# Reading the interface between a minibinder and a Streptomyces DSBA oxidoreductase

The target is a DSBA oxidoreductase from Streptomyces, possibly a single domain of the protein.

Target sequence: MNDASPARPVPVLDIWCELQCSDCRGALDDIRSLRARYGDRLELRLRHFPLEKHKHAFAAAQAAEEAIEQGQGWPYVEAVLARVEELDRGGEGFLVEVARELGLDAEEFDTALIDGRHILIVDADQAEGKAIGVTGTPTYVIDGQRLDGGKSQEGLRERIEEIADRLLADRG

The binder is a 67-residue minibinder with two helices and an N-terminal loop.

Starting design: MAKKLTKEEKEERFERHFEVASERLEDLKEAIKEVKEGKGSLEDVLFELSRLKDHVKWFKRFIKNLK

The site is largely helical. The target's Phe58, Leu113, Ile114, Ile119 and Leu120 offer nonpolar surface among the charges of its Glu92, Asp115 and Asp123, while its Phe49, Gln126 and Lys130 form an adjoining patch. All structures and binding effects here are computed estimates that still await experimental testing.

Each round is built on and compared with the working design, the best so far. Target residues are labelled as such, and all others belong to the binder.

## The N-terminal loop and the helical face

Round 1 makes the replacement Ala2His in the loop, where alanine only grazes target Glu107. The modelled interface is essentially unchanged, and the starting design stays. Histidine just brushes target Glu108, apparently finding no firm partner.

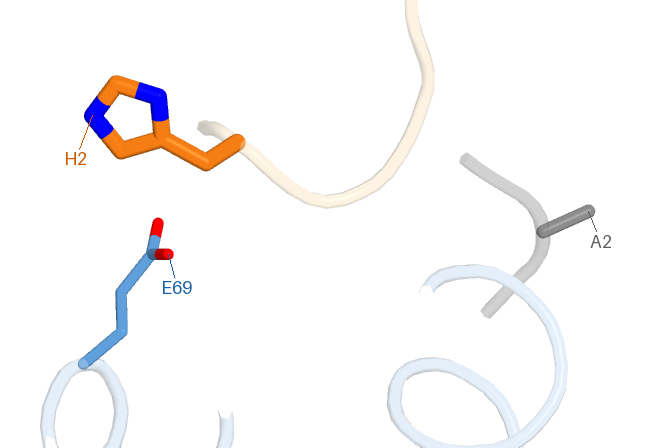
Ala2His near target Glu69, with the old binder laid onto the new pose; close-ups show old side chains in gray, new ones in orange and target residues in blue. These views use one predicted model apiece and draw its polar contacts as dashes; the text follows the consensus of the predictions, so the two can differ.

Round 2 combines Met1Ile, Arg24Asn and Phe47Leu. Met1 rests against target Glu107, Arg24 in helix 1 forms a salt bridge with target Asp123, and Phe47 in helix 2 lies against target Phe49, Gln126 and Lys130. The set is predicted to destabilize the complex and is dropped. The variant cannot be placed reliably, so its contacts are unknown. Losing the charge or the aromatic ring could be responsible.

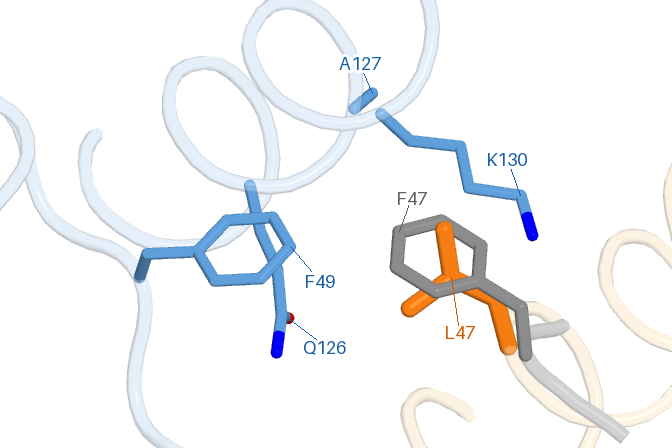
Phe47Leu beside target Phe49, Gln126, Ala127 and Lys130, with the variant laid onto the earlier pose.

Round 3 pairs Leu5Phe with Trp58Gln. The loop's Leu5 hardly reaches target Asp115, while Trp58 in helix 2 contacts target Ala59, Leu113 and Ile119. The modelled interface improves greatly, and both replacements enter the working design. Phe5 settles against target Thr111 and Asp115. Gln58 lies against target Phe58 and Ile119 and hydrogen-bonds to target Gln62 and the backbone of target Ile114. A slim amide plausibly satisfies polar groups that the bulky indole cannot, although this round does not separate the two changes.

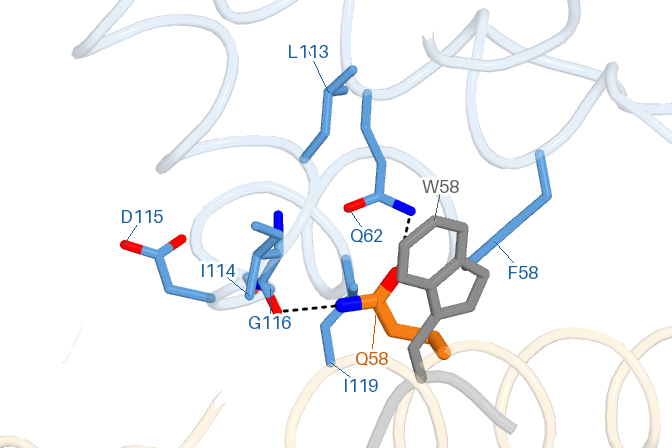
Trp58Gln among target Phe58, Gln62, Ile114 and Ile119.

Round 4 tries Lys4Glu, at a loop position with no lasting target contact. The charge reversal is computed to be neutral and is not kept. Glutamate finds no partner either, which probably explains the indifference.

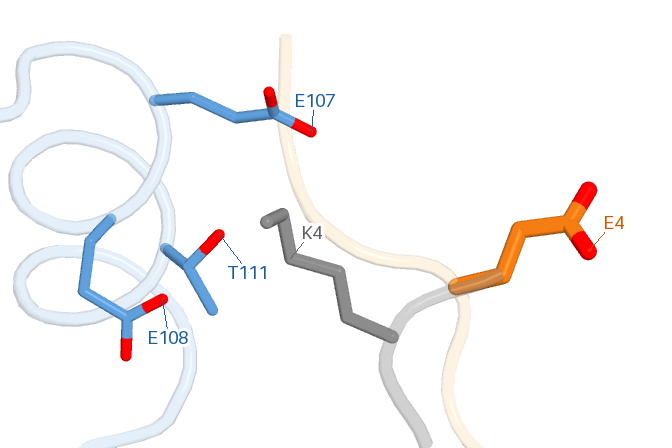
Lys4Glu with target Glu107, Glu108 and Thr111.

## Helix 2 and the loop around target Phe58 and Ile114

Round 5 introduces Asp54Asn in helix 2, where aspartate leans on target Phe58. Predicted stability holds level, so Asp54 stays. The similarly shaped asparagine keeps that contact, suggesting the negative charge is dispensable.

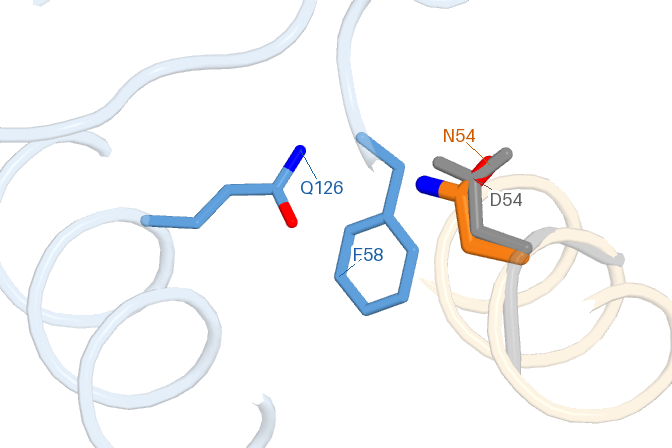
Asp54Asn with target Phe58 and Gln126.

Round 6 tests Gln58Tyr. The glutamine touches target Phe58 and Ile119 and hydrogen-bonds to target Gln62 and Ile114. This replacement is computed to be strongly unfavorable and is discarded. Tyrosine retains the nonpolar contacts but neither hydrogen bond, and Arg16, Val20 and Arg24 in helix 1 also lose contacts. Together with the earlier tryptophan, this suggests the position suits a compact polar group better than a large ring.

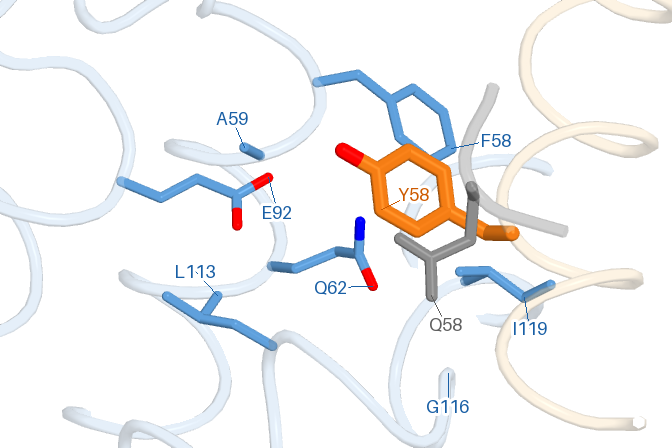
Gln58Tyr among target Phe58, Gln62, Leu113 and Ile119.

Round 7 brings Phe5Leu, Phe18His and Arg61Lys. Phe5 contacts target Thr111 and Asp115, and Phe18 in helix 1 has no stable partner. Arg61 in helix 2 forms a salt bridge with target Glu92 and a hydrogen bond to the backbone of target Leu113. The modelled interface neither improves nor deteriorates, and none is adopted. Lysine preserves both interactions and adds contact with target Ile114, His18 stays unengaged, and Leu5 only skims target Asp115. Tolerance of leucine hints that Gln58 supplied most of the gain in round 3.

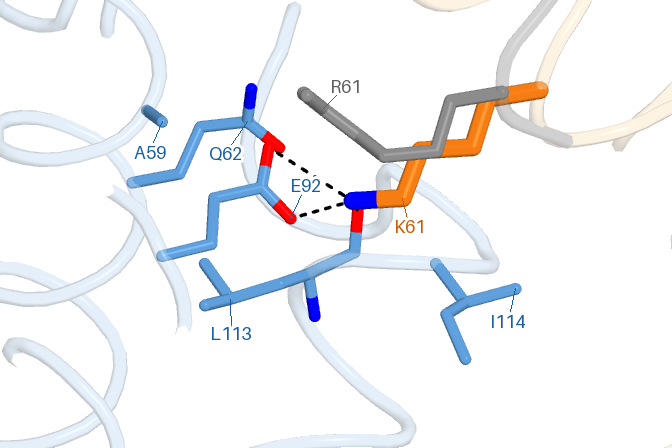
Arg61Lys with target Glu92, Leu113 and Ile114.

Round 8 makes Ala2Leu, where the alanine now has no consistent target contact. The replacement is predicted to stabilize the complex and is carried forward. Leucine reaches target Ile114 and Asp115, probably covering exposed nonpolar surface that alanine is too short to reach.

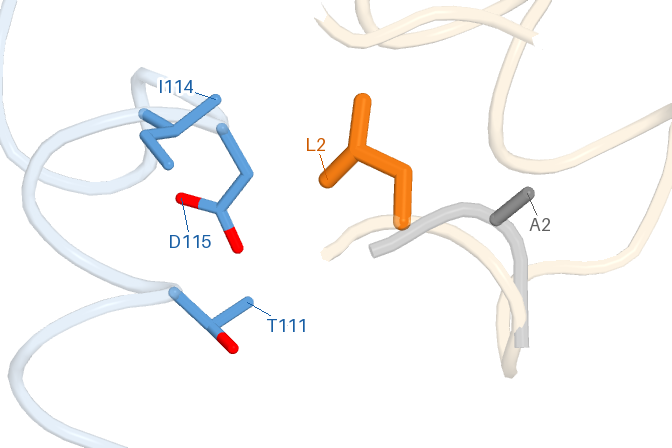
Ala2Leu beside target Thr111, Ile114 and Asp115.

Round 9 couples His55Phe with Arg61Lys. His55 in helix 2 contacts target Phe58 and hydrogen-bonds to target Asp123, while Arg61 engages target Glu92, Leu113 and Ile114. The pair is computed to make little difference and is set aside. Phe55 gives up the hydrogen bond but adds contact with target Ile119, perhaps an even trade. Lysine again maintains the polar interactions of arginine.

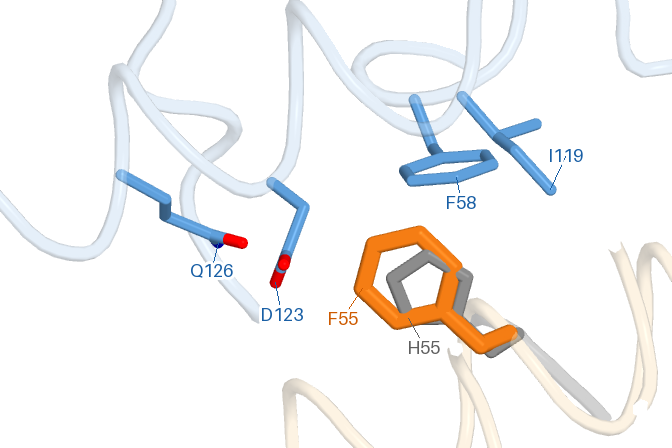
His55Phe with target Phe58, Ile119, Asp123 and Gln126.

Round 10 alters helix 2 with Lys53Gln, Arg61Ala and Asn65Arg. Lys53 is marginally in touch with target Glu52, Arg61 has its links to target Glu92, Leu113 and Ile114, and Asn65 rests on target Ile114. The modelled interface deteriorates, so the working design stands. Gln53 is unengaged, and Ala61 keeps only a faint touch on target Ile114. Arg65 gains a salt bridge to target Asp110, which may not compensate for removing the long side chain at 61.

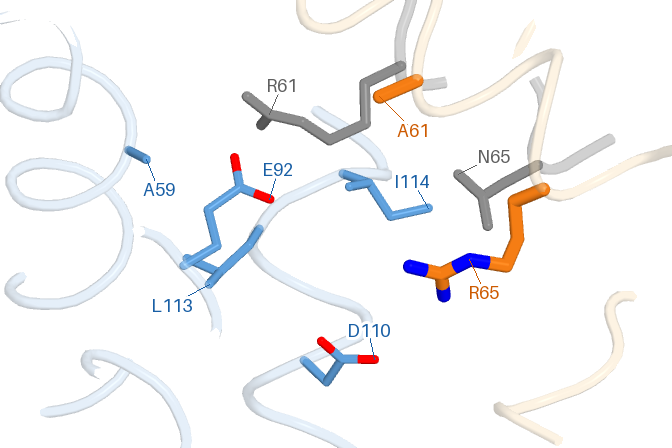
Arg61Ala and Asn65Arg with target Glu92, Asp110, Leu113 and Ile114.

## The target Phe49 patch and the stretch around target Ile119

Round 11 applies Arg13Gln, Leu46Val and Phe47Leu. Arg13 in helix 1 grazes target Asp115, Leu46 in helix 2 makes no regular contact, and Phe47 covers target Phe49, Gln126 and Lys130. The combination is predicted to destabilize the complex severely and is rejected. Gln13 meets target Asp115 and Val46 remains unengaged, but Leu47 leaves the patch for target Glu52. The salt bridge from Asp44 to target Lys130 disappears too. Loss of the broad ring, shared with round 2, is the likeliest cause, though it is not isolated.

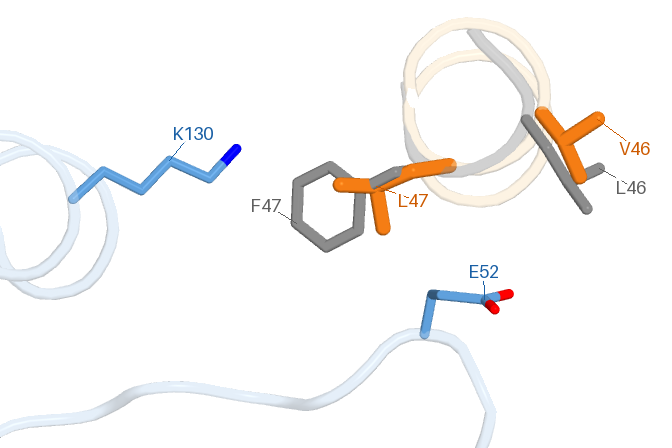
Phe47Leu and Leu46Val with target Glu52 and Lys130, the old binder laid onto the new pose.

Round 12 joins Arg16Met to Asp54Asn. Arg16 in helix 1 lies along target Ile119 and Leu120, and Asp54 against target Phe58. The computed effect is negligible, and neither is retained. Met16 contacts target Gly116 and Ile119, while Asn54 behaves as before. Position 16 seems to contribute through packing more than charge.

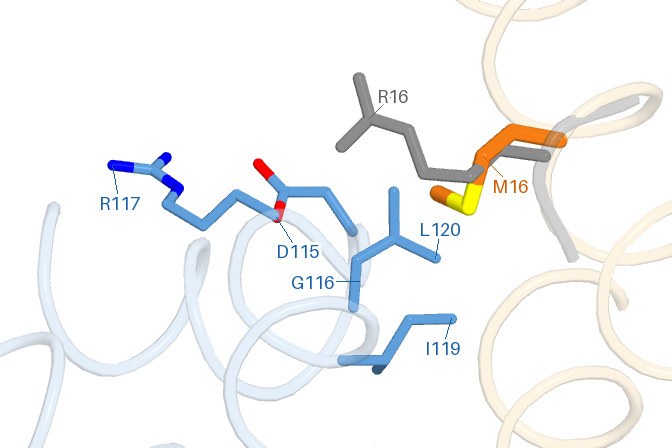
Arg16Met with target Gly116, Ile119 and Leu120.

Round 13 makes Met1Lys, Arg16Phe and Arg61Lys. Met1 now contacts target Asp110 and Ile114, Arg16 target Ile119 and Leu120, and Arg61 target Glu92, Leu113 and Ile114. The set is computed to be favorable and becomes part of the working design. The backbone of Lys1 hydrogen-bonds to target Thr111, Phe16 spans target Gly116, Ile119 and Leu120, and Lys61 keeps arginine's contacts. His17 and Arg51 gain hydrogen bonds to the target backbone. A flat ring may suit the nonpolar stretch under position 16, but no single replacement can take the credit.

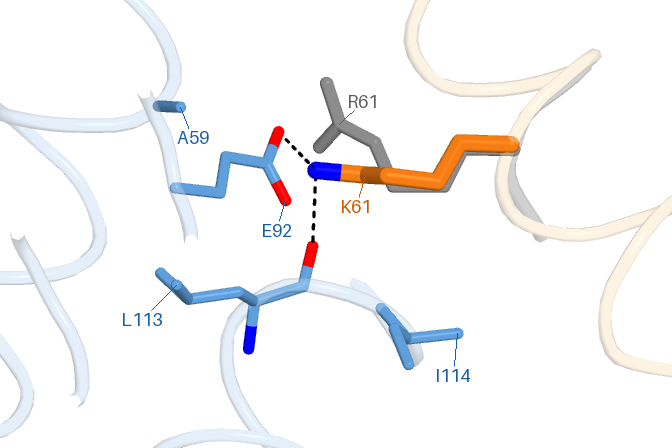
Arg61Lys with target Ala59, Glu92, Leu113 and Ile114.

## Polar and aromatic contacts along both helices

Round 14 changes helix 2 through Arg51Lys, Asp54Phe and Lys61Ile. Arg51 forms a salt bridge and hydrogen bonds with target Asp123 and Gln126, Asp54 touches target Phe58, and Lys61 engages target Glu92, Leu113 and Ile114. The modelled interface deteriorates sharply, and the variant is abandoned. The binder shifts position, leaving Lys51 and Phe54 without steady partners and Ile61 scarcely reaching target Ile114. Lysine may be unable to reproduce arginine's hydrogen-bond network, or the new nonpolar side chains may fit poorly.

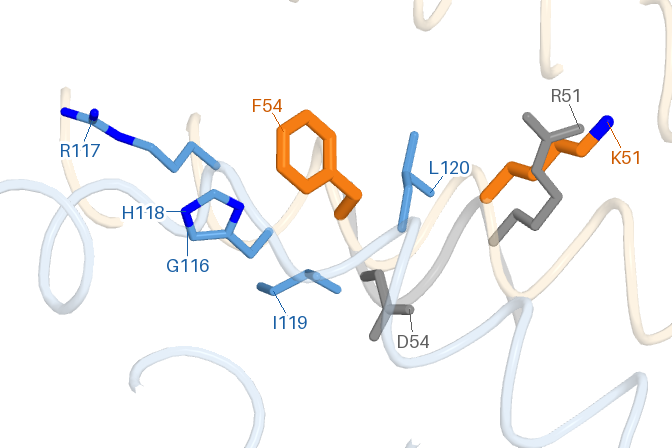
Asp54Phe and Arg51Lys with target Gly116 through Leu120, the old binder laid onto the new pose.

Round 15 tries Phe16Leu and His55Tyr. Phe16 covers target Gly116, Ile119 and Leu120, while His55 touches target Phe58 and hydrogen-bonds to target Asp123. The pair is computed to be unfavorable and is not kept. Leu16 loses target Gly116. Tyr55 retains histidine's partners and adds a hydrogen bond to the backbone of target Ile119, yet His17 and Arg51 lose hydrogen bonds. Those losses may outweigh the local gain, with either replacement a possible cause.

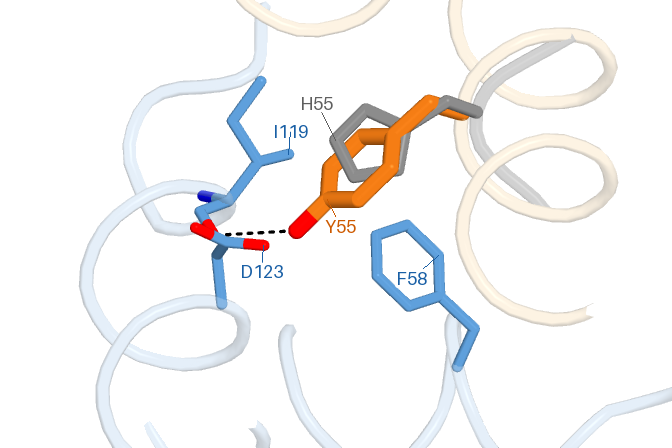
His55Tyr with target Phe58, Ile119 and Asp123.

Round 16 combines His17Phe and Phe47Val. His17 in helix 1 hydrogen-bonds to the backbone of target Ile114 and touches target Asp115, and Phe47 occupies its usual patch. These replacements are predicted to destabilize the complex, and both are dropped. Phe17 contacts target Asp115, Gly116 and Ile119 but cannot make the hydrogen bond. Val47 touches target Glu52 instead of the patch, and Asp44 and Arg51 lose their salt bridges. The resemblance to round 11 again implicates the missing ring at 47.

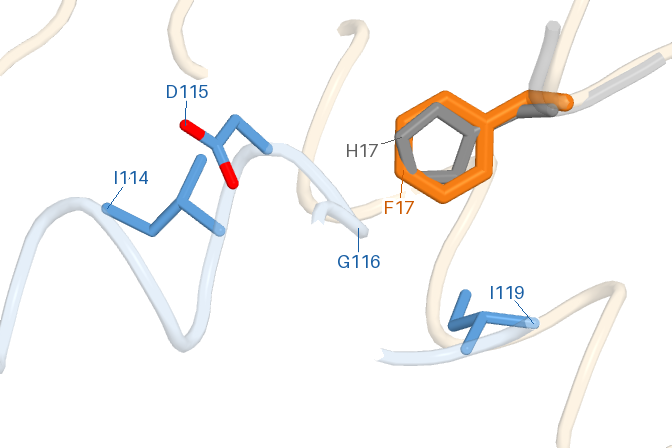
His17Phe with target Ile114, Asp115, Gly116 and Ile119.

## The surfaces around target Ile114 and Glu52

Round 17 makes Leu2His, Lys61Met and Asn65Val. All three old residues touch target Ile114, and Lys61 also binds target Glu92 and Leu113 through polar contacts. Predicted stability is about the same, so the working design remains. His2 lies against target Asp110, Thr111 and Ile114, with a hydrogen bond from its backbone to target Asp110, and Val65 keeps asparagine's contact. Met61 loses both polar links. The loop's new contacts may offset this, or the salt bridge may be less important than it looks.

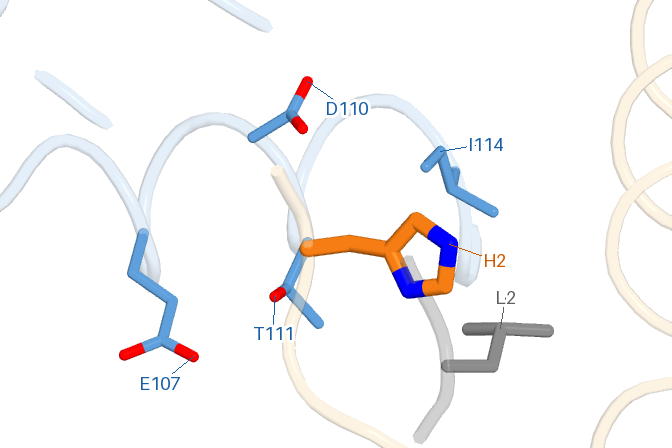
Leu2His with target Asp110, Thr111 and Ile114, the old binder laid onto the new pose.

Round 18 introduces Ser50Asp and Asp54His in helix 2, where the old residues touch target Glu52 and Phe58, respectively. The modelled interface shows no clear change, and neither is adopted. His54 keeps target Phe58, reaches target Glu52 and hydrogen-bonds to the backbone of target Pro50. Asp50 puts a negative charge beside target Glu52, a repulsion that may cancel those gains.

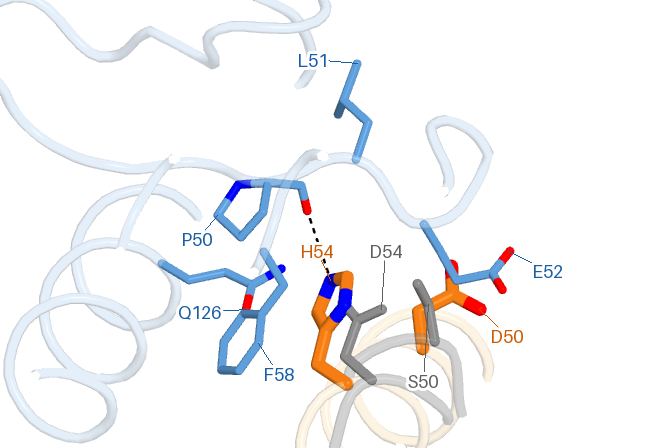
Asp54His and Ser50Asp with target Pro50, Glu52 and Phe58.

Round 19 pairs Lys61Met with Phe62Asp in helix 2. Lys61 engages target Glu92, Leu113 and Ile114, and Phe62 rests against target Ile114. The pair is predicted to destabilize the complex markedly and is discarded. Met61 contacts only target Ile114, Asp62 hardly reaches target Ile114 and Asp115, and Phe5 loses its contacts. Since Met61 is tolerated in round 17, albeit with other changes, suspicion falls on Asp62, which exchanges nonpolar bulk for negative charge near an acidic target residue.

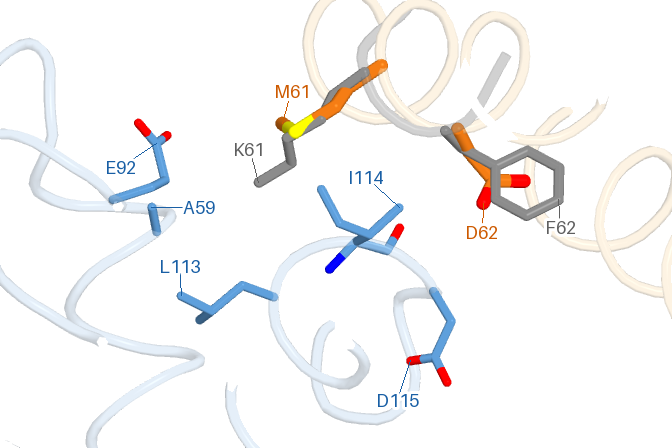
Lys61Met and Phe62Asp with target Glu92, Leu113, Ile114 and Asp115.

## What the predictions favor at this site

The best design overall is the one from round 13, carrying Met1Lys, Ala2Leu, Leu5Phe, Arg16Phe, Trp58Gln and Arg61Lys. Its interface is modelled with confidence and is computed to be far more favorable than the starting one.

Final design: KLKKFTKEEKEERFEFHFEVASERLEDLKEAIKEVKEGKGSLEDVLFELSRLKDHVKQFKKFIKNLK

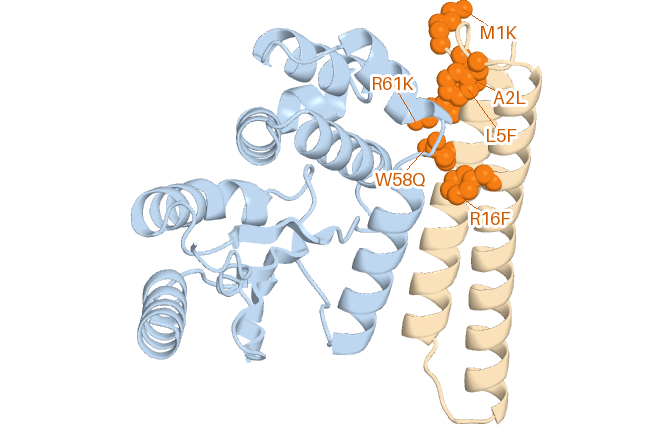
The whole final complex, with the target in pale blue, the binder in pale orange and side chains that differ from the start as orange spheres.

The clearest predicted preferences, each supported by a single replacement, are at positions 58 and 2. Position 58 favors glutamine, which can hydrogen-bond to target Gln62 and the backbone around target Ile114. Position 2 favors a side chain large enough to reach target Ile114, such as leucine.

Evidence from combined replacements favors phenylalanine at 47 over the target Phe49 patch, at 62 against target Ile114, and at 16 along target Ile119 and Leu120. It also supports keeping Arg51 beside target Asp123 and Gln126, and more tentatively His17. Position 61 accepts lysine or arginine facing target Glu92, with methionine tolerated in one setting. Position 4 accepts either charge, and position 54 accepts aspartate, asparagine or histidine.

The predictions argue against large aromatics at 58 and, less directly, against smaller aliphatics at 47, short nonpolar residues at 61 and an acid at 62.